# An antibody Fv against a GyrI-like domain

The surface covered by this antibody Fv centers on the N-terminal helix of a bacterial GyrI-like small molecule binding domain-containing protein. The helix displays acidic and amide side chains, while neighboring helices, strands and loops add hydrophobic patches and scattered charges. All structures and binding effects described here come from computation, not experiment.

Target sequence: MNQEEYIQLGLNGEAPLKIIMRGSIEEVETNKVGVVSIVFATMDKKLAAEKIKEWSSKESQSYYMVYSVPLDTDLTALEHYPSIAITKEDLA

Starting design: VH: QVQLVQSGAEVKKPGASVKVSCKASGYSDDVYTINWMRQAPGQGLEWMGWIVNLQDTTKYADKFQGRVTFTLDTSISTAYMELSRLRSDDTAVYYCARWQVEDGYYREYWGQGTLVTVSS VL: DVVMTQSPLSLPVTLGQPASISCRSSQSPSFFGGGPSLHWYLQKPGQSPQLLIYKVSNRASGVPDRFSGSGSGTDFTLKISRVEAEDVGVYYCMQDGKNPYTFGQGTKLEIK

The two are predicted to dock like this:
Amino acid sequence: MNQEEYIQLGLNGEAPLKIIMRGSIEEVETNKVGVVSIVFATMDKKLAAEKIKEWSSKESQSYYMVYSVPLDTDLTALEHYPSIAITKEDLA
Amino acid sequence: QVQLVQSGAEVKKPGASVKVSCKASGYSDDVYTINWMRQAPGQGLEWMGWIVNLQDTTKYADKFQGRVTFTLDTSISTAYMELSRLRSDDTAVYYCARWQVEDGYYREYWGQGTLVTVSS
Amino acid sequence: DVVMTQSPLSLPVTLGQPASISCRSSQSPSFFGGGPSLHWYLQKPGQSPQLLIYKVSNRASGVPDRFSGSGSGTDFTLKISRVEAEDVGVYYCMQDGKNPYTFGQGTKLEIK
Repeated sequence: MNQEEYIQLGLNGEAPLKIIMRGSIEEVETNKVGVVSIVFATMDKKLAAEKIKEWSSKESQSYYMVYSVPLDTDLTALEHYPSIAITKEDLA
Repeated sequence: QVQLVQSGAEVKKPGASVKVSCKASGYSDDVYTINWMRQAPGQGLEWMGWIVNLQDTTKYADKFQGRVTFTLDTSISTAYMELSRLRSDDTAVYYCARWQVEDGYYREYWGQGTLVTVSS
Repeated sequence: DVVMTQSPLSLPVTLGQPASISCRSSQSPSFFGGGPSLHWYLQKPGQSPQLLIYKVSNRASGVPDRFSGSGSGTDFTLKISRVEAEDVGVYYCMQDGKNPYTFGQGTKLEIK
């Protein structure tokens, strides 16, 4: 999935909790490092979209992803839970 | 099922602005994204950016940053692309496109294109 | 920017014969290991582009099974097993895994 898909499908998800993850590729000395953070959690779909708009206008180098997840649930037990793989290819 | 109908062809002078509309004929309560592309005569496709219908979040290709503005009027299911400070190399057919998942399948809809001619 | 390079740019094919179009990207067209976000479009004469293949190998709705896509990393291929008259047009590969989204130069397929 790309960033556009994560935003659209994450905001359209029926589960009540919206989680926003932020990803970036940063340089440390001569190497690239992937940095992933959970930056927001809300049950308000409109507030989630507002935060993405706010941060996208301020940070052009970061990528934002939205996930809809249930409350009070072990997210690792879900078939498709919030996760990001950073591969050697992503860092080249 | 979804149809995107764009506004008609326009002829502009350098330095002017143009605003192209893109109206969807199918309605959805869901969040959707409109992408804008252009195609100069005899040339390939170029992505200009996208807009999301919730809070109107935009992403512009760096090439167009500062000259292009995307807006939405959700009450009439219409997206707009405005390009300012036109020059002759902005002559192109401009397209809007929307994608969505329908019954588990990825579907993509394109407008018919809008020719914008910029000539002195 | 991810540069998408298509080969060939002009593809004359005899009706009923196979065709193959190559697309190479200057870097992986993936968003954080999500697999290549690489798509193929056909623009028939006088028409808007239409999606043929999404995410490397998935046929869009209504696309005949004579169209197939493959590839990984930075090398991708569109194949048409038997070219028909309706297949004439310009084929584009496109990536939307990294900003800005970028298209290949196009491959013009013609019946010779």

Binder residues carry H: for the heavy chain or L: for the light chain, and target residues have no prefix. Numbering is sequential along each chain. Each candidate is made from, and compared with, the incumbent, the best design so far.

## The heavy chain around Glu4 and Gln8

The first candidate carries H:Q100E, at a CDR-H3 glutamine that only grazes Gln8. The modelled interface improves, and this becomes the incumbent. The glutamate is just as peripheral, although H:Trp50 now rests against Glu4. The contacts of H:Glu100 itself do not explain the gain.

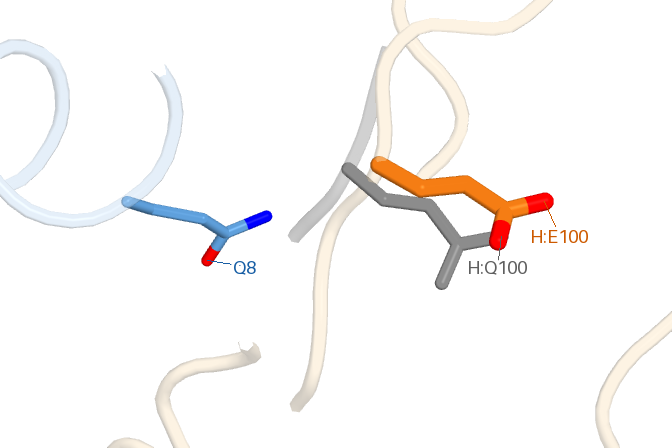
H:Q100E beside Gln8, with the old side chain in gray, the new one in orange and the target in blue. These views use one predicted model apiece and draw its polar contacts as dashes; a bond that most other predictions lack is treated as absent in the text.

H:T33I replaces a CDR-H1 threonine that touches Glu4 and hydrogen-bonds to Gln8, while H:Q55L replaces a CDR-H2 glutamine lying against Ala49 and Glu50, its backbone bonded to Lys53. The pair is computed to be strongly unfavorable, and no reliable pose emerges. Loss of the threonine hydroxyl is a plausible cause, though neither change is isolated.

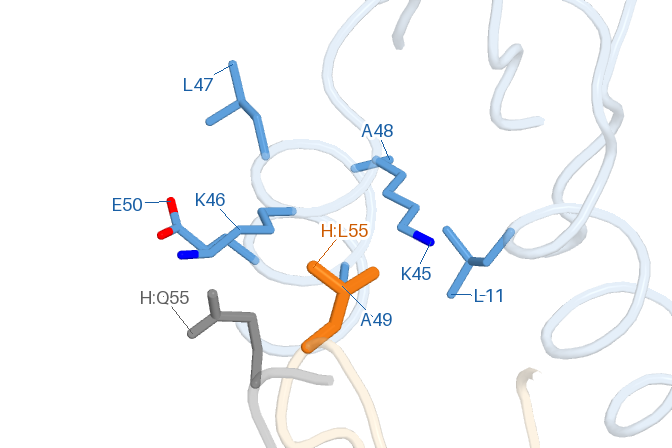
H:Q55L laid onto the earlier pose, near Lys46, Ala49 and Glu50.

H:W99Y alters a CDR-H3 tryptophan that spans Glu4, Glu5, Gln8 and Leu9, hydrogen-bonding to Glu4 and, through its backbone, to Gln8. The modelled interface deteriorates sharply, leaving the binder's placement uncertain. In this arrangement, tyrosine probably cannot reproduce the indole's reach and bonding geometry.

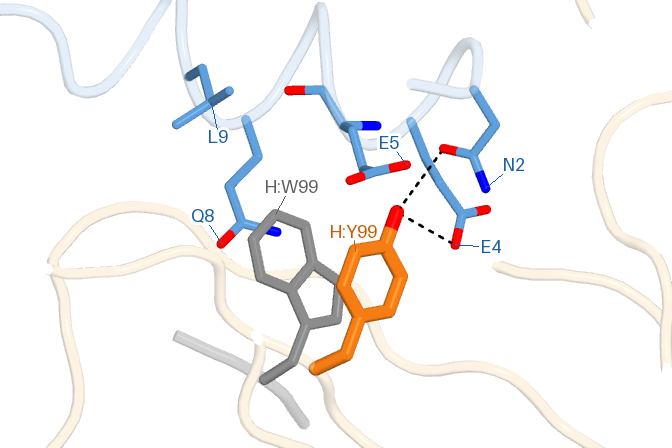
H:W99Y among Glu4, Glu5, Gln8 and Leu9.

The next candidate combines H:Y32S, at a tyrosine that brushes Gln8, with H:W50K, at the tryptophan against Glu4. It is computed to be highly unfavorable and has no dependable pose. Lysine could in principle pair with Glu4, but that apparently cannot offset removing the aromatic rings.

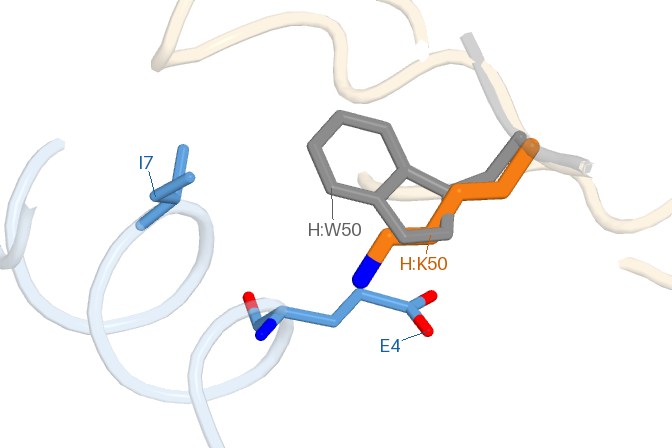
H:W50K superimposed on the earlier pose, with Glu4 and Ile7.

H:T33I and H:W99I change residues holding Glu4 and Gln8. With them come H:L54E, at a leucine against Lys45, Lys46 and Ala49, and L:D96N, at an aspartate hydrogen-bonded to Asn2. The modelled interface deteriorates severely, with no trustworthy placement. Neither isoleucine side chain can hydrogen-bond, which may loosen the hold on the helix.

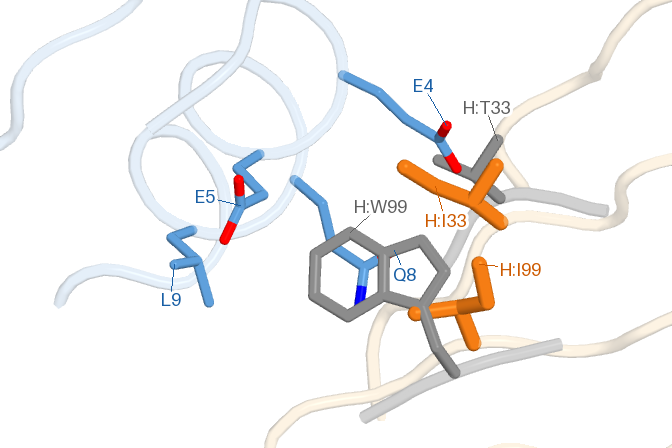
H:W99I and H:T33I laid onto the earlier pose, facing Glu4, Glu5, Gln8 and Leu9.

Another candidate pairs H:T33I with H:W99T, again at the partners of Glu4 and Gln8. The result is computed to be very unfavorable, and its pose is unresolved. Every candidate containing H:Ile33 has fared this way, suggesting, without proving, that the bond from H:Thr33 to Gln8 matters.

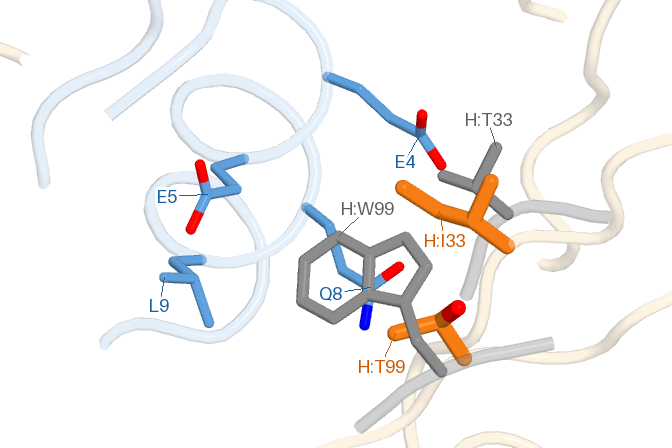
H:W99T and H:T33I overlaid on the earlier pose, beside Glu4, Glu5, Gln8 and Leu9.

## The flanks near Ile52 and Ile84

H:Q55L and H:W99T now appear together, replacing the glutamine on Ala49 and Glu50 and the tryptophan along the N-terminal helix. They are joined by L:S28I, at a serine that skims Glu89, and L:G34M, at a glycine without steady contact. The modelled interface improves, and all four changes pass into the incumbent.

The pose shifts. H:Leu55 nestles against Ile7, Ala49 and Ile52, and L:Met34 covers Ile84 and Ala85, whereas H:Thr99 hardly reaches Gln8 and L:Ile28 has no lasting partner. H:Trp50 gains a hydrogen bond to Glu4, the H:Val101 backbone one to Gln8, and H:Asp56 a salt bridge to Lys53. Bonds from H:Asn35 to Glu4 and from the H:Thr33 backbone to Gln8 disappear. Burying hydrophobic surface on both flanks probably compensates for the missing tryptophan. Both heavy-chain changes fared badly alongside H:T33I, so the company a change keeps matters.

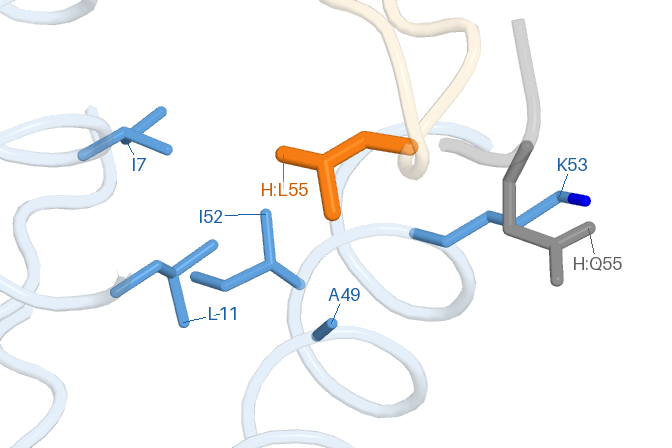
H:Q55L near Ile7, Ala49, Ile52 and Lys53, with the old binder laid onto the new pose.

H:L55F enlarges that leucine, and L:F32W enlarges a CDR-L1 phenylalanine set among Ile25, Tyr63, Ile84 and Asp90. Together they are computed to be strongly unfavorable. The binder moves: H:Phe55 lies on Lys53, L:Trp32 keeps only Tyr63 and Ile84, and CDR-H1 loses contacts with Leu11 and Asn12. One or both sites may lack room for the added bulk.

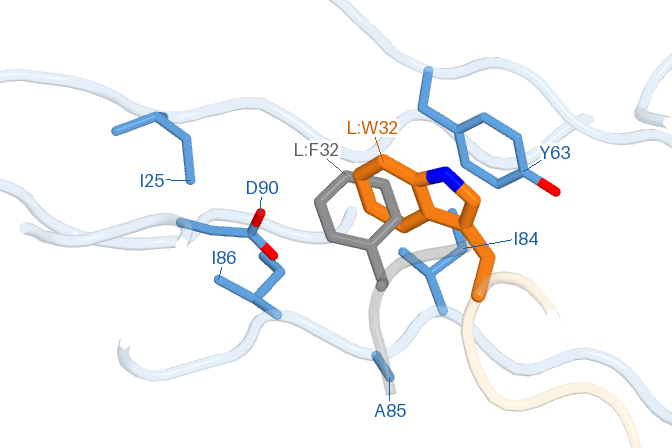
L:F32W with Ile25, Tyr63, Ile84 and Asp90.

The following candidate makes H:L55D at the leucine on Ile7, Ala49 and Ile52, H:T99I beside Gln8, H:D103N near the like-charged Glu79, and L:D96N at the aspartate bonded to Asn2 and close to Glu5. The modelled interface deteriorates greatly. H:Asp55 pairs with Lys53, H:Ile99 meets Glu5, H:Asn103 grazes Glu14, and L:Asn96 bonds to Asn2 and Glu5. However, the H:Asp56 salt bridge is lost, as are the bonds from H:Trp50 to Glu4 and H:Val101 to Gln8. These losses, with the leucine's packing, seem to outweigh any relief of charge repulsion.

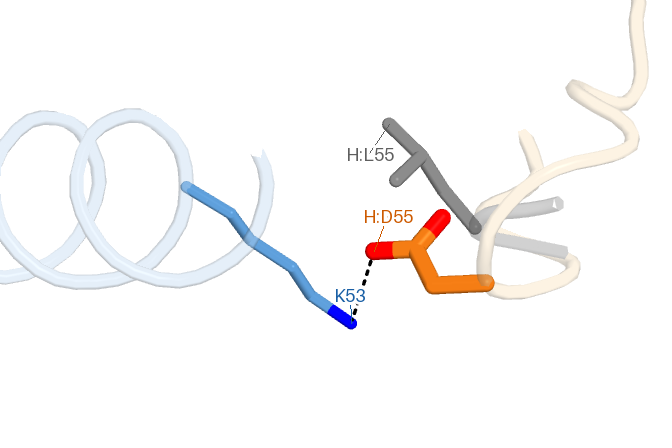
H:L55D and Lys53, with the old binder superimposed on the new pose.

## Along the N-terminal helix and the Ala85 loop

H:V31T changes a valine that touches Leu11 and bonds through its backbone to Asn12, while L:Y101K changes a CDR-L3 tyrosine that both leans on and hydrogen-bonds to Glu4. This combination is computed to be highly unfavorable and yields no credible pose. A flexible lysine may be a poor substitute for the rigid phenol, though the polar threonine could also contribute.

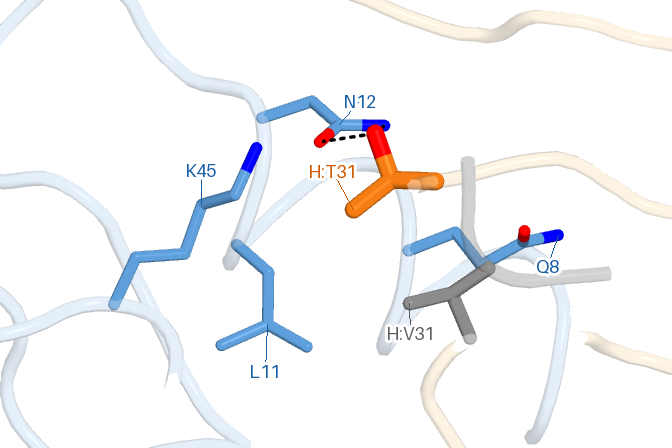
H:V31T near Gln8, Leu11, Asn12 and Lys45.

In CDR-L1, L:G33H replaces a glycine bonded backbone to backbone with Ala85, and L:S37P a serine in slight contact with Met1 and Glu5. The modelled interface deteriorates steeply, and the binder cannot be placed reliably. Both changes restrict backbone geometry, so either might distort the loop.

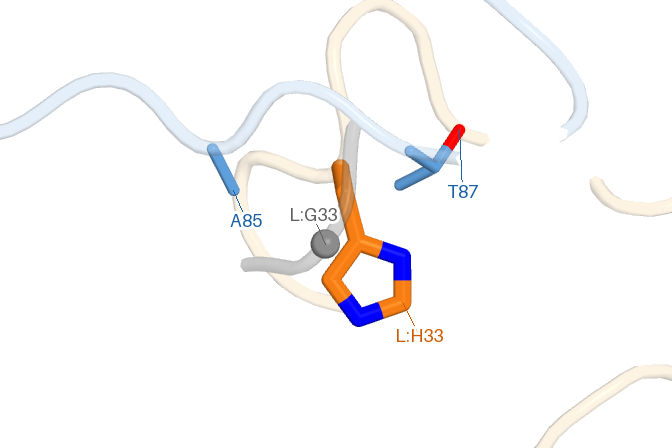
L:G33H beside Ala85 and Thr87.

H:E100M revisits the glutamate at the fringe of Gln8. Alone, it is computed to be very unfavorable, with no settled pose. Glutamate thus outperforms both glutamine and methionine. Its charge may support the loop's conformation, but target contacts offer no explanation.

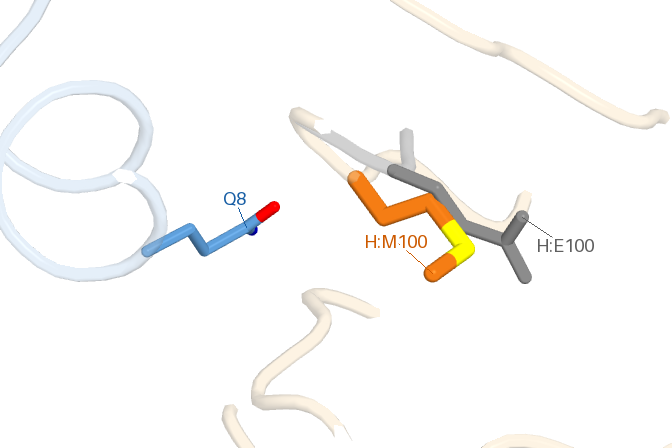
H:E100M next to Gln8.

H:V52I extends a CDR-H2 valine that scarcely reaches Glu4, and H:E102K reverses the charge of a CDR-H3 residue resting on Asn12. The modelled interface improves, and the incumbent takes both changes. H:Ile52 now sits against Glu4, while H:Lys102 only brushes Leu9 and Asn12. Elsewhere, L:Lys55 gains packing with Glu5, and H:Asp103 is no longer close to Glu79. A snugger fit, less negative charge facing an acidic surface, or both may be responsible.

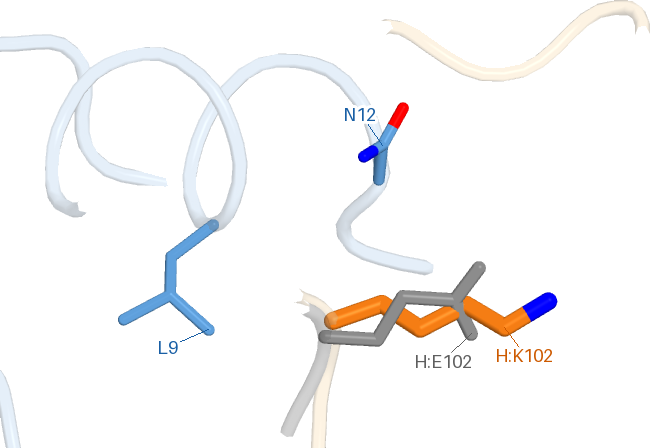
H:E102K with Leu9 and Asn12.

## Both chains at the target's N-terminus

H:V31N alters the valine at Leu11 and Asn12, and H:V101S a valine lying on Gln8 and Leu9 with backbone bonds to Gln8 and Asn12. The same candidate carries L:K55F, at a lysine touching Met1 and salt-bridged to Glu5, and L:Y101S, at the tyrosine on Glu4. The modelled interface deteriorates drastically, and no convincing pose remains. Stripping packing and polar partners from so much of the helix is the likely cause.

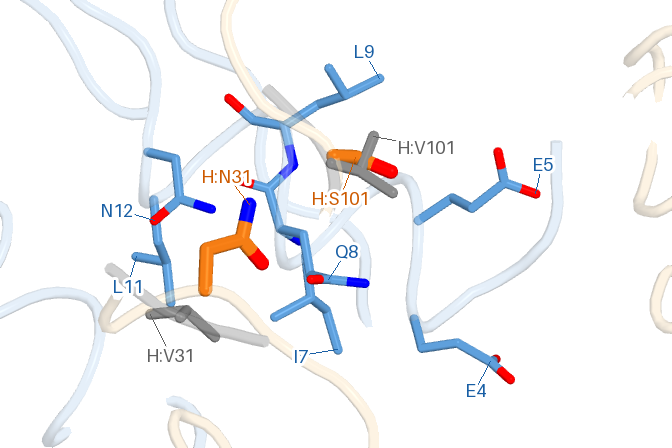
H:V31N and H:V101S laid onto the earlier pose, along Gln8, Leu9, Leu11 and Asn12.

L:Y101T changes only the tyrosine on Glu4. It is computed to be strongly unfavorable, leaving the pose in doubt. Threonine keeps a hydroxyl but is much shorter, so the tyrosine ring probably serves both to pack against Glu4 and to carry the hydroxyl within bonding distance.

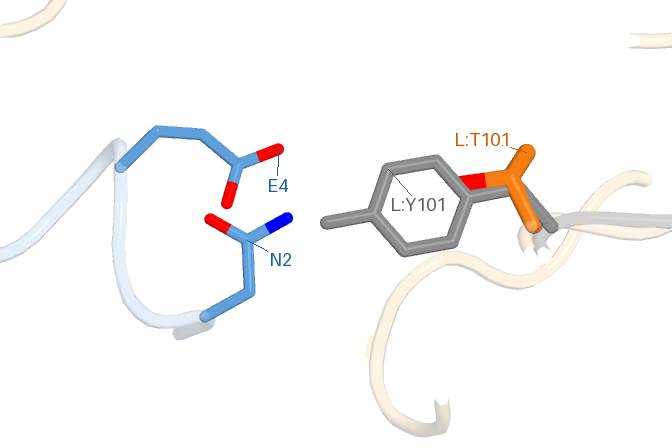
L:Y101T overlaid on the earlier pose, with Asn2 and Glu4.

L:Y101W replaces the same tyrosine, accompanied by L:F32I at the phenylalanine among Ile25, Tyr63, Ile84 and Asp90. Here the modelled interface deteriorates substantially. L:Trp101 lies against Asn2 instead of Glu4, and L:Ile32 retains only Tyr63 and Asp90. The bonds from H:Trp50 to Glu4 and L:Gly33 to Ala85 also vanish. Shape appears to matter beyond mere aromatic or hydrophobic character, though the two effects cannot be separated.

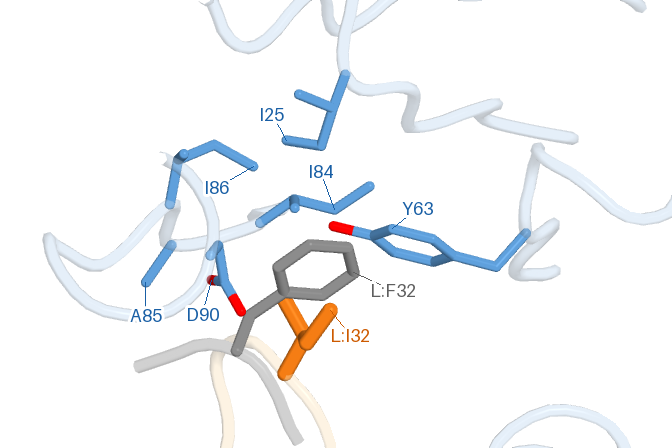
L:F32I among Ile25, Tyr63, Ile84 and Asp90.

L:F31Q replaces a phenylalanine surrounded by Asn2, Gln3, Tyr6, Tyr63 and Met65. It comes with H:V31Y, L:K55W and L:Y101T, at the respective partners of Leu11, Glu5 and Glu4. The set is computed to be highly unfavorable. H:Tyr31 adds contact with Lys45 and Ala49, but L:Gln31 merely bonds to the Gln3 backbone, L:Trp55 trades the salt bridge for a hydrogen bond, and L:Thr101 has no steady contact. Since L:Y101T is damaging alone, the cost of the other changes is unclear.

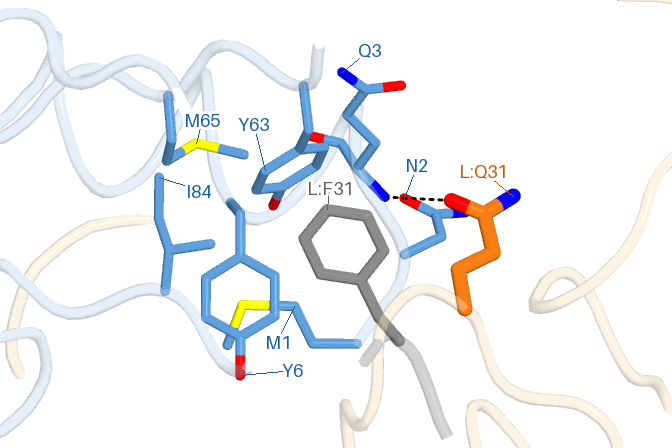
L:F31Q with Asn2, Gln3, Tyr6, Tyr63 and Met65.

## The interface as a whole

The best design carries H:V52I, H:Q55L, H:W99T, H:Q100E, H:E102K, L:S28I and L:G34M. Its interface is confidently predicted and is computed to be far more favorable than that of the start.

Final design: VH: QVQLVQSGAEVKKPGASVKVSCKASGYSDDVYTINWMRQAPGQGLEWMGWIINLLDTTKYADKFQGRVTFTLDTSISTAYMELSRLRSDDTAVYYCARTEVKDGYYREYWGQGTLVTVSS VL: DVVMTQSPLSLPVTLGQPASISCRSSQIPSFFGMGPSLHWYLQKPGQSPQLLIYKVSNRASGVPDRFSGSGSGTDFTLKISRVEAEDVGVYYCMQDGKNPYTFGQGTKLEIK

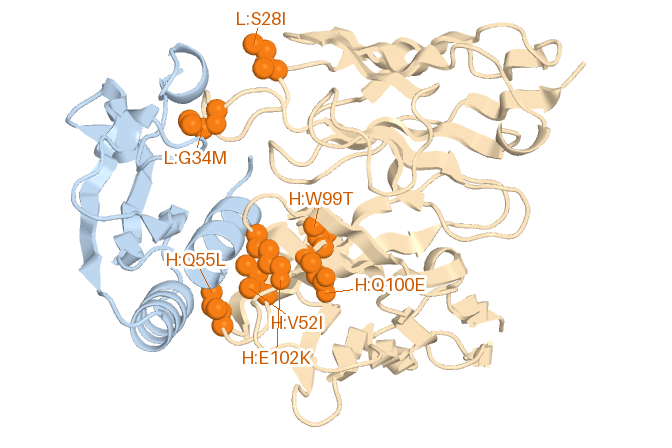
The final complex, with the target in pale blue, the binder in pale orange and side chains that differ from the start as orange spheres.

The predictions favor a binder that meets the N-terminal helix with well-placed polar partners. Glu4 takes aromatic hydrogen-bond donors at L:Tyr101 and H:Trp50, with aliphatic packing from H:Ile52. Glu5 pairs with L:Lys55, Asn2 with L:Asp96 and Gln8 with the H:Thr33 hydroxyl, while H:Val31 and H:Val101 supply compact packing and backbone bonds.

On the flanks, they favor fitted hydrophobic groups: H:Leu55 at Ala49 and Ile52, L:Phe31 and L:Phe32 around Tyr63, and L:Met34 at Ile84, beside the backbone bond of L:Gly33. Salt bridges from H:Asp56 to Lys53 and L:Lys98 to Asp90 complete the site, and H:Glu100 is preferred despite its minimal contact.

The clearest things to avoid are shortening L:Tyr101, putting methionine in place of H:Glu100 and, in the earlier pose, exchanging H:Trp99 for tyrosine. Combined changes also argue, less directly, against isoleucine at H:33, lysine at H:50, an aromatic or acidic residue at H:55, and reshaping CDR-L1 at L:Phe32, L:Gly33 or L:Ser37.